# Design review: an antibody Fv against a YdaS family helix-turn-helix protein

The binder covers a helical face and the neighbouring loops of a YdaS family helix-turn-helix protein from Sutterella wadsworthensis. This surface mixes aromatic and aliphatic side chains with lysines, arginines and uncharged polar groups.

Target sequence: MTEKSSNAVQRAVEKLGSQKALAKVCTPEVSRQAVAFWKKLGYVPARHVPAVNLATGIPRSELNPLFK

Starting antibody Fv: VH: EVQLVESGPALVKPTQTLTLTCSFSGFSLSTSVELDSWIRQPPGKALEWLALIFEFDGKDYITYSSSLKTRLTISKDTSKSQVVLTMTNMDPVDTATYYCARLEIEPGSPYWGKSLWGRGTLVTVSS VL: QPVLTQPPSASGTPGQRVTISCSGSSSIIRYLVISWYQQVPGTAPKLLIYGNNKRLSGVPDRFSGSKSATSASLAISGLQSEDEADYYCAALDISSTVRWVFGGGTKLTVL

Predicted complex (target, then binder):
Amino acid sequence: MTEKSSNAVQRAVEKLGSQKALAKVCTPEVSRQAVAFWKKLGYVPARHVPAVNLATGIPRSELNPLFK
Amino acid sequence: EVQLVESGPALVKPTQTLTLTCSFSGFSLSTSVELDSWIRQPPGKALEWLALIFEFDGKDYITYSSSLKTRLTISKDTSKSQVVLTMTNMDPVDTATYYCARLEIEPGSPYWGKSLWGRGTLVTVSS
Amino acid sequence: QPVLTQPPSASGTPGQRVTISCSGSSSIIRYLVISWYQQVPGTAPKLLIYGNNKRLSGVPDRFSGSKSATSASLAISGLQSEDEADYYCAALDISSTVRWVFGGGTKLTVL
Repeated sequence: MTEKSSNAVQRAVEKLGSQKALAKVCTPEVSRQAVAFWKKLGYVPARHVPAVNLATGIPRSELNPLFK
Repeated sequence: EVQLVESGPALVKPTQTLTLTCSFSGFSLSTSVELDSWIRQPPGKALEWLALIFEFDGKDYITYSSSLKTRLTISKDTSKSQVVLTMTNMDPVDTATYYCARLEIEPGSPYWGKSLWGRGTLVTVSS
Repeated sequence: QPVLTQPPSASGTPGQRVTISCSGSSSIIRYLVISWYQQVPGTAPKLLIYGNNKRLSGVPDRFSGSKSATSASLAISGLQSEDEADYYCAALDISSTVRWVFGGGTKLTVL
């Protein structure tokens, strides 16, 4: 099975190596349910965008639609 | 349009286990992200969220109310279009109307929070 | 865990504008997307507003929602007797885990 597109959250997980690694970038503690849900939605909650941007280099506007 | 109907016993004795089923019918043309939840409301009191479940990549993800998590189990049966809640060790304080609901969330949109609710089912817990 | 706080009651006379507030601890509400529900006693909650300020189809335009960094508000203009109900703000908090959070509700009386 081939998956051709991924959202910014999926790319963040890939760059960091795992969902657990993405969760560790975020403060306060982030559960596996939250990361799974972010992957399903295709964006990171606004409060975590700066940390994920810094850790992955993915543009803030791609991580969350409220950032321009 | 998707419709939700709660089913289960109207009367439960203290210490018994309550099992409630939320049945989904109809169809949706939406590609929305969906999660299913149970909420209860004791007579004359506020809404209290109990549990939610969503699927991603063939796996179910679950969160429970912190205060009730040891008594609750939620599961999803996609083949029957049902979500089931089990609550152990029922007590008269658990008397409430129990609702199931589906949150619909549009991927990539900051304007989410739509929901569909069942009509609710009253569960009375008494001797 | 985030808590959404509403005044327990509100009142107004027909034709007035009434607002119902919803606040969170600290700056948490800045990052939440708020929905508003109307509940007539004996019925299921009815969605009025989602996405902070988007009215659901069929909801009268005298209902409006707004949100700032520190609070959310439901406004009802041209208040009518049938608006007498309980009102709840709610949000799905996905920042640490996934939880559906409800405010404590506001009982609106139309005098």

All structures and binding effects described here come from computation, and none is measured. Binder residues are marked HC for the heavy chain or LC for the light chain, and unmarked residues belong to the target. Numbering is sequential along each chain and follows no antibody scheme.

At the start, HC CDR2 lies along the target helix from Gln33 to Lys40, while HC CDR3 reaches Leu41, Tyr43, Pro65 and Leu66. LC CDR3 spans the surface between Ser31 and His48, and both chains meet at Phe37.

## HC E106K and HC P110L

Swapping in HC E106K and P110L, both in CDR3, is predicted to be beneficial. HC Leu110 keeps the proline's contacts with Pro65 and Leu66 and also reaches Tyr43, while HC Phe54 gains contact with Gln33. Neither residue at HC 106 engages the target steadily. Added packing, a freer loop backbone or the change in charge could contribute, but their effects are not separated. Both swaps are carried forward.

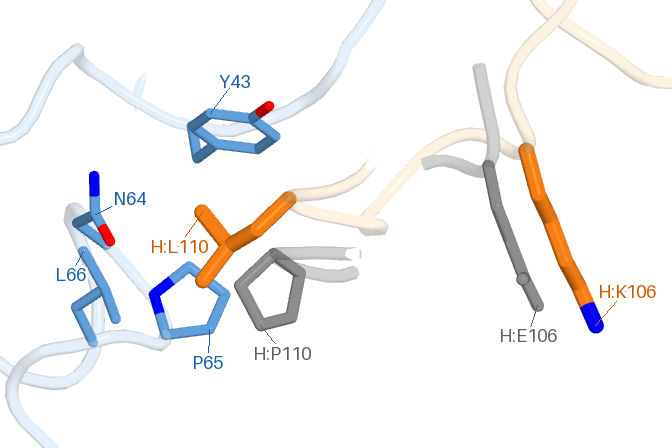
HC P110L and E106K with target Tyr43, Asn64, Pro65 and Leu66, with old side chains in gray, new ones in orange and target residues in blue. Dashes in these pictures mark polar contacts in a single prediction; the discussion ignores those that don't recur across predictions.

## HC F54L and HC Y61M

The CDR2 pair HC F54L and Y61M is strongly disfavored by the calculation. The original rings cover Gln33 and Ala36, with HC Phe54 also touching Phe37 and HC Tyr61 touching Arg32. Their replacements contact only Phe37. The binder shifts, losing backbone hydrogen bonds to Lys40 and Gln33, which suggests that at least one ring helps seat the loop along the helix.

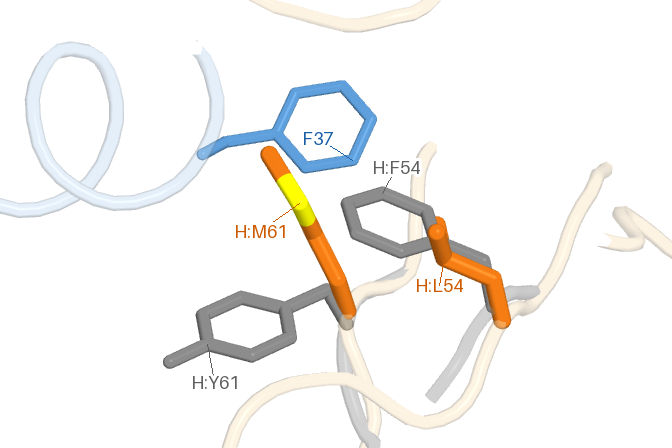
HC F54L and Y61M beside target Phe37, with the old binder laid onto the new pose.

## HC L110P and LC T97G

With HC L110P and LC T97G, predicted binding is much weaker than for the best design so far. The mutant restores the starting proline and removes the LC CDR3 threonine that hydrogen-bonds to Ser31. Glycine may also loosen that loop, but the binder cannot be placed reliably, so the new contacts are unknown.

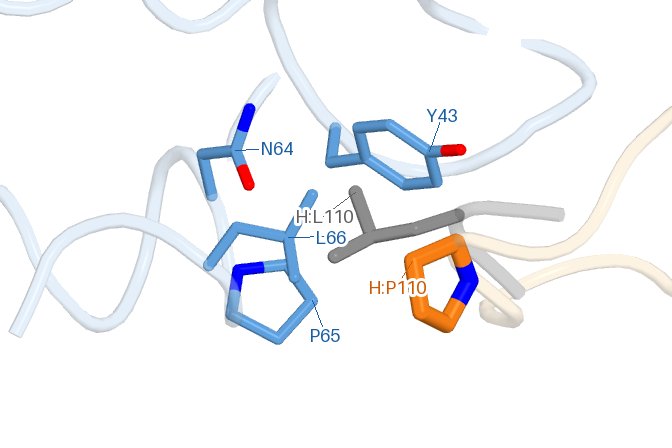
HC L110P with target Tyr43, Asn64, Pro65 and Leu66.

## HC Y61R

HC Y61R alone is predicted to be highly deleterious. Tyrosine rests against Arg32, Gln33 and Ala36, whereas arginine only grazes Gln33. Neighbouring CDR2 contacts with Ala36, Lys39 and Lys40 are also lost. A plausible cause is the added positive charge near Arg32, which already has HC Lys59 close by.

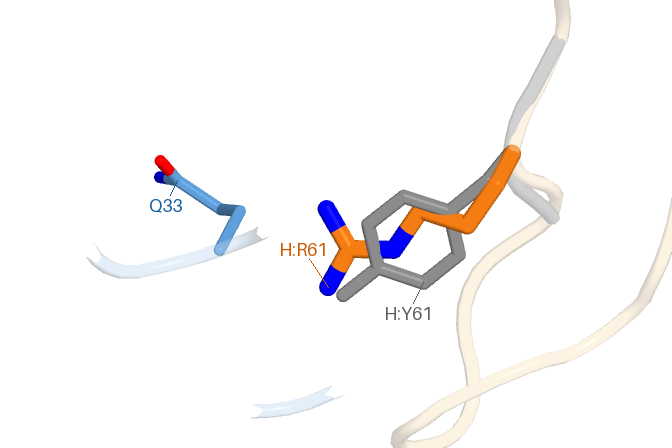
HC Y61R beside target Gln33, with the old binder laid onto the new pose.

## LC I94D

The calculation strongly disfavors LC I94D. This CDR3 isoleucine sits against Phe37, Trp38 and Pro45. Aspartate retains contact with the aromatic residues and the backbone hydrogen bond to Trp38, but loses Pro45. The penalty probably reflects the cost of drawing a carboxylate out of water into a nonpolar patch.

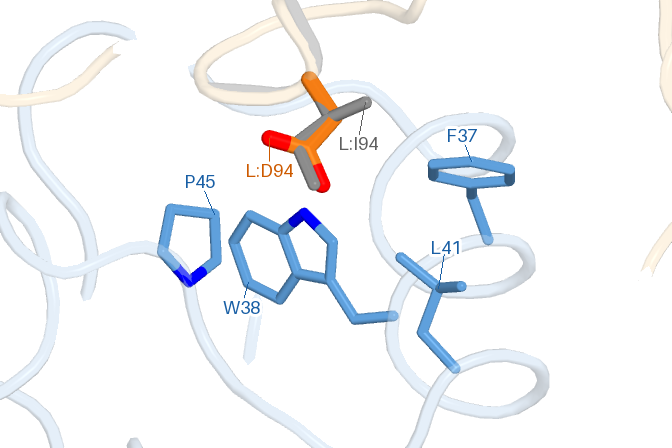
LC I94D with target Phe37, Trp38, Leu41 and Pro45.

## HC L110N and LC I94D

Combining HC L110N with LC I94D gives far weaker predicted binding than the best design so far. HC Asn110 leaves the Tyr43, Pro65 and Leu66 patch, and HC Gly108 and HC Ser109 lose their backbone hydrogen bonds to Leu41 and Tyr43. LC Asp94 still bonds to Trp38, but its packing shrinks to Phe37. New contacts from HC Thr63 and HC Tyr111 do not compensate. Since the aspartate is damaging alone, the asparagine's share is uncertain.

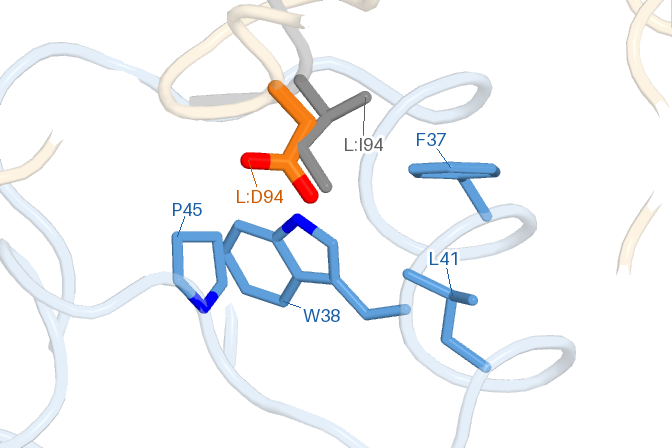
LC I94D in the double mutant, with target Phe37, Trp38, Leu41 and Pro45.

## HC E55P and HC L110F

The mutant carrying HC E55P and L110F is predicted to be deleterious. HC Pro55 preserves the backbone hydrogen bond to Lys40 but removes a negative charge near that lysine. HC Phe110 touches Tyr43 and Leu66 and misses Pro65. Either a stiffer, less acidic CDR2 or a poorer fit of the ring could be responsible.

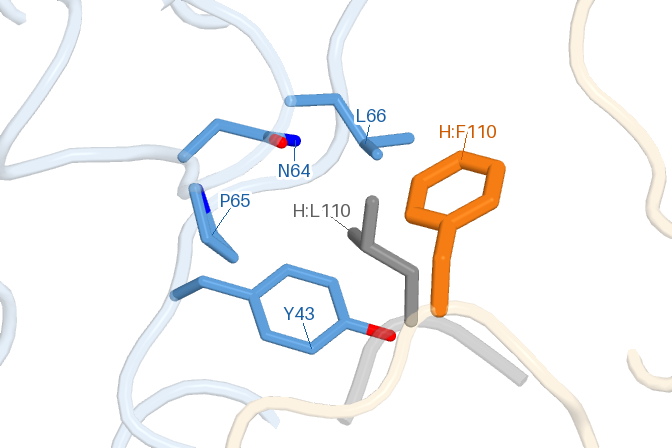
HC L110F with target Tyr43, Asn64, Pro65 and Leu66.

## HC S109D and LC I94M

Predicted binding is weaker with HC S109D and LC I94M. HC Asp109 keeps the serine's backbone hydrogen bond to Tyr43. LC Met94 retains the isoleucine's contacts and extends to Leu41 and Tyr43, while LC Val98 loses Gln33. The contacts do not readily explain the decline, and they show that a wider reach need not make a better design.

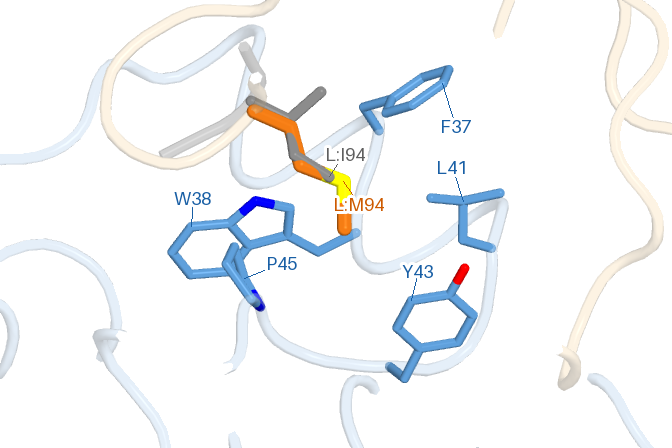
LC I94M with target Phe37, Trp38, Leu41, Tyr43 and Pro45.

## HC E55R and HC Y61W

Together, HC E55R and Y61W are disfavored by the calculation. Arginine maintains the backbone bond to Lys40, and tryptophan covers the same residues as tyrosine, but HC Phe54 and LC Val98 both lose Gln33. Charge reversal beside Lys40 may be unfavorable, or the larger ring may disturb its neighbours.

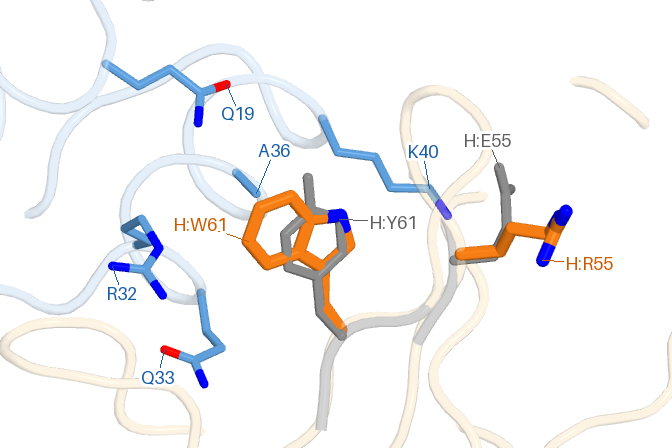
HC Y61W and E55R with target Gln19, Arg32, Gln33, Ala36 and Lys40.

## LC S96A and LC V98I

The CDR3 swaps LC S96A and V98I are predicted to be deleterious. The hydrogen bonds from LC 96 to Ser31 use the backbone and survive the change to alanine. LC Ile98 adds Ala34 to the valine's contacts with Gln33 and Phe37, while HC Phe54 loses Gln33. Crowding is possible, though the contacts give no clear cause.

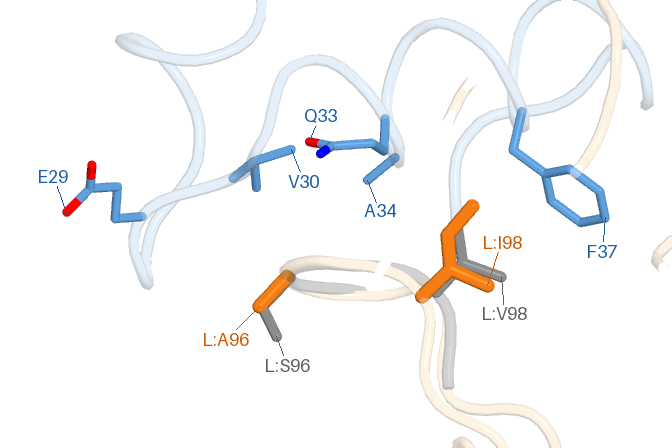
LC S96A and V98I with target Glu29, Val30, Gln33, Ala34 and Phe37.

## HC Y61V

HC Y61V is predicted to be neutral and is not carried forward. Valine keeps Gln33 but gives up Arg32 and Ala36. Gln33 gains HC Thr63 as a partner while losing HC Phe54, HC Ile62 and LC Val98. The ring thus appears dispensable here, so arginine's penalty likely comes from its own charge or shape.

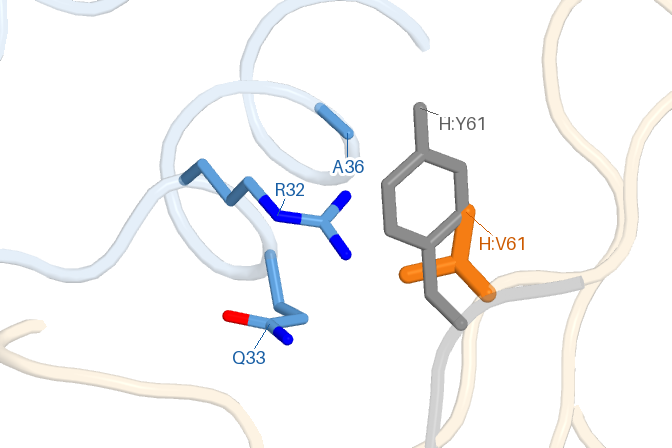
HC Y61V with target Arg32, Gln33 and Ala36.

## HC F56R and LC I94V

Pairing HC F56R with LC I94V makes predicted binding much weaker. The model finds no dependable arrangement for the complex. Arginine brings positive charge to a CDR2 position where phenylalanine lies against Lys39 and Lys40, and valine shortens the side chain facing Phe37, Trp38 and Pro45. Either could be costly.

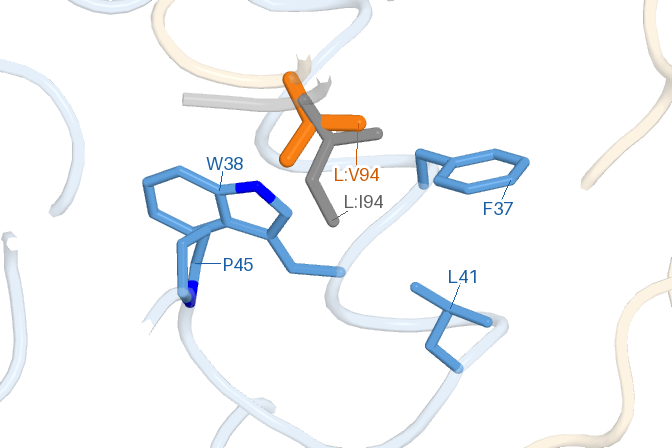
LC I94V laid onto the earlier design's pose, with target Phe37, Trp38, Leu41 and Pro45.

## HC F56I and LC I94L

HC F56I with LC I94L is heavily disfavored by the calculation. Again the placement is too uncertain to read new contacts. Both swaps preserve hydrophobic character, so that property alone seems insufficient at one or both sites. Leucine branches differently from isoleucine and may fit the Phe37 patch less well, but it is not tested alone.

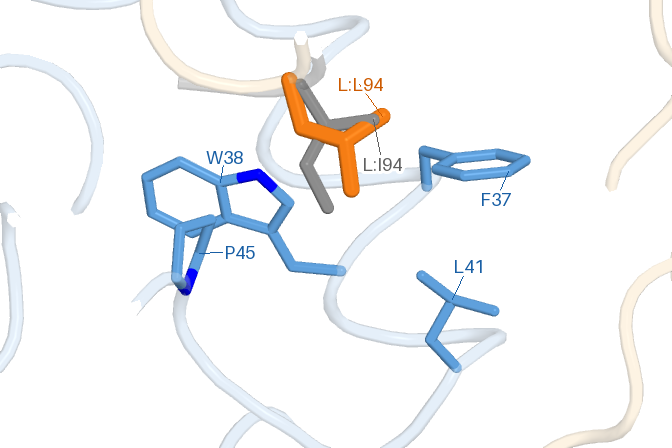
LC I94L with target Phe37, Trp38, Leu41 and Pro45.

## LC R30A and LC S95I

Predicted binding is stronger with LC R30A and S95I. In CDR3, LC Ile95 keeps the serine's backbone hydrogen bond to His48 and adds packing against that residue. LC 30, in CDR1, has no persistent contact before or after, although removing an arginine may ease repulsion from this basic surface. Either swap could supply the gain, and both join the best design so far.

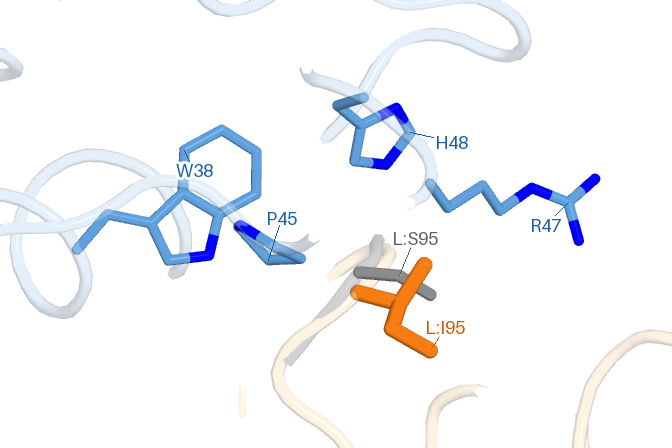
LC S95I with target Trp38, Pro45, Arg47 and His48.

## HC F54Y and LC I94M

The combination of HC F54Y and LC I94M is predicted to be severely deleterious. Both original residues touch Phe37, and the mutant yields no trustworthy binding geometry. An added hydroxyl and a longer, more flexible chain may be hard to accommodate around that ring, but neither can be singled out.

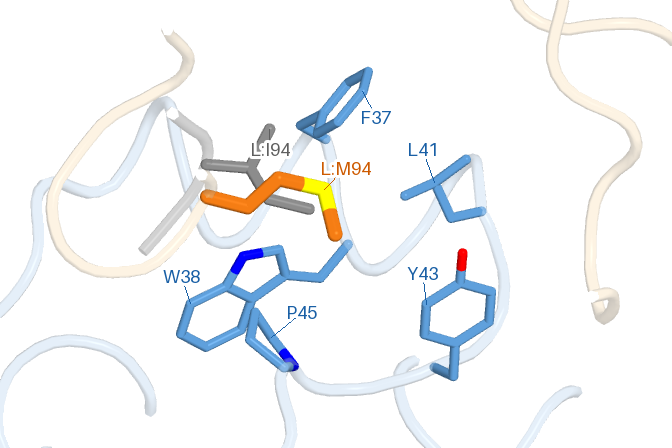
LC I94M with target Phe37, Trp38, Leu41, Tyr43 and Pro45.

## HC F56D

The calculation favors HC F56D. Where phenylalanine simply leans on Lys39 and Lys40, aspartate forms a salt bridge with Lys39 and contacts Ala36 and Lys40. HC Asp57 now pairs with Lys39 too, and HC Tyr61 gains a hydrogen bond to Gln19. These lysines appear better served by an opposite charge than by a nonpolar ring. The swap is carried forward.

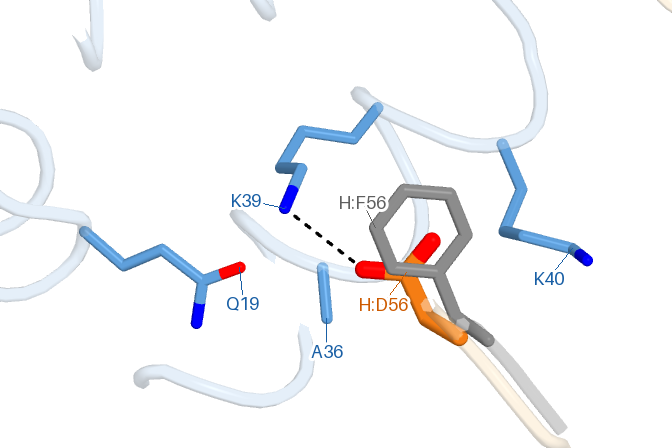
HC F56D with target Gln19, Ala36, Lys39 and Lys40.

## HC W112F and LC T97D

Predicted binding is essentially unchanged by HC W112F and LC T97D, and neither is kept. In CDR3, HC Trp112 lies against Phe37 and Leu41, while the smaller phenylalanine only brushes Leu41 and Tyr43. LC Asp97 preserves the threonine's hydrogen bond to Ser31. Both swaps may be tolerated, or their effects may cancel.

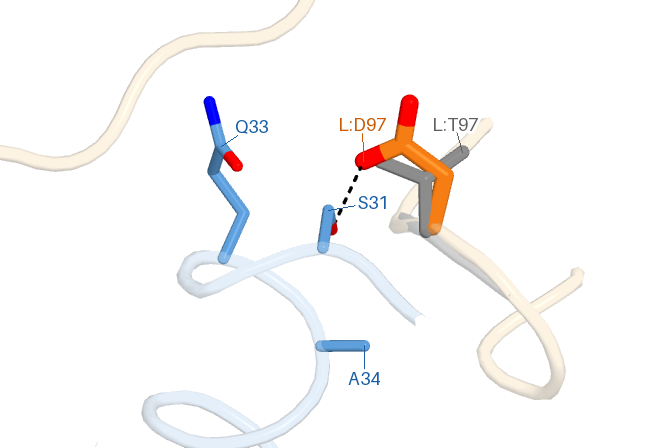
LC T97D with target Ser31, Gln33 and Ala34.

## HC L110E

HC L110E is predicted to be neutral, so the best design so far keeps leucine. Glutamate gives up Tyr43, Pro65 and Leu66 without finding a stable partner, and HC Tyr61 loses its bond to Gln19. The contacts do not explain this tolerance, which suggests that the leucine's packing contributes little in this background.

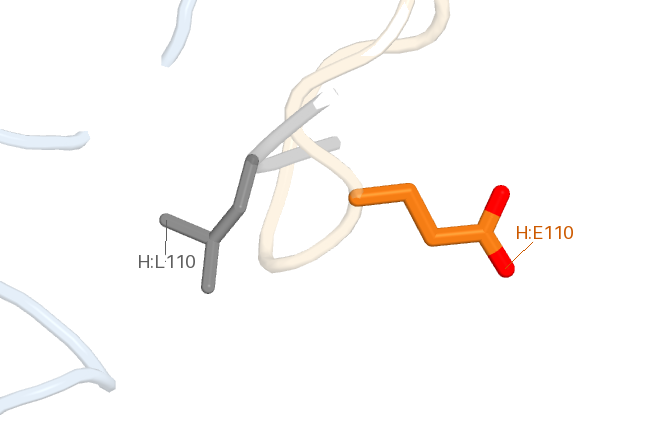
HC L110E, with the old binder laid onto the new pose and no target residue close enough to draw.

## The resulting design

The best design overall carries HC F56D, E106K and P110L with LC R30A and S95I. Its predicted binding is much stronger than that of the starting Fv, and its interface is modelled with confidence.

Final sequence: VH: EVQLVESGPALVKPTQTLTLTCSFSGFSLSTSVELDSWIRQPPGKALEWLALIFEDDGKDYITYSSSLKTRLTISKDTSKSQVVLTMTNMDPVDTATYYCARLEIKPGSLYWGKSLWGRGTLVTVSS VL: QPVLTQPPSASGTPGQRVTISCSGSSSIIAYLVISWYQQVPGTAPKLLIYGNNKRLSGVPDRFSGSKSATSASLAISGLQSEDEADYYCAALDIISTVRWVFGGGTKLTVL

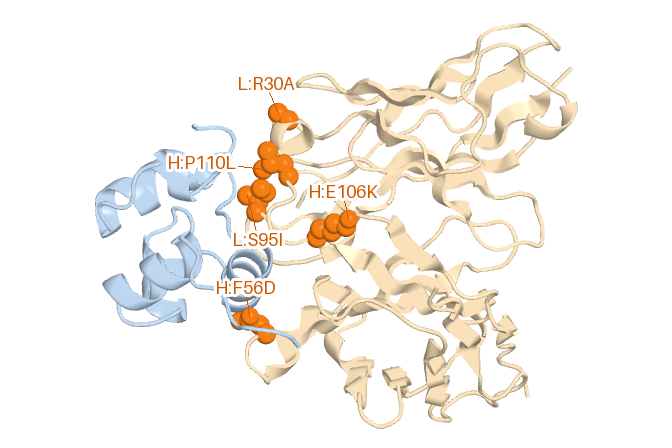
The whole final complex, with the target in pale blue, the binder in pale orange and side chains that differ from the start as orange spheres.

## What this target wants from a binder

The predictions favor a closely fitted hydrophobic center around Phe37, formed by HC Val33, HC Leu35, HC Phe54, HC Ile105 and HC Trp112 with LC Leu92, LC Ile94 and LC Val98. They support keeping isoleucine at LC 94 and phenylalanine at HC 54. Every mutant altering either is disfavored, although only LC I94D isolates the effect.

Beside this center, the predictions favor an acidic HC CDR2. HC Asp56 is the only gain traced to a single swap. In the final model it pairs with Lys39, while HC Glu55 pairs with Lys40 and HC Asp57 with Lys4 and Lys39. Isoleucine at LC 95, against His48, is favored in combination with LC R30A. Backbone hydrogen bonds from both CDR3 loops complete the interface, along with a polar side chain at LC 97 that can bond to Ser31.

There is more latitude at HC 110, where leucine and glutamate fare alike, and at HC 61, where valine can replace tyrosine. The calculations argue against a carboxylate at LC 94 and arginine at HC 61. On the less direct evidence of paired swaps, they also discourage positive charge at HC 55 or HC 56, glycine at LC 97, and reshaping the side chains at HC 54 and LC 94.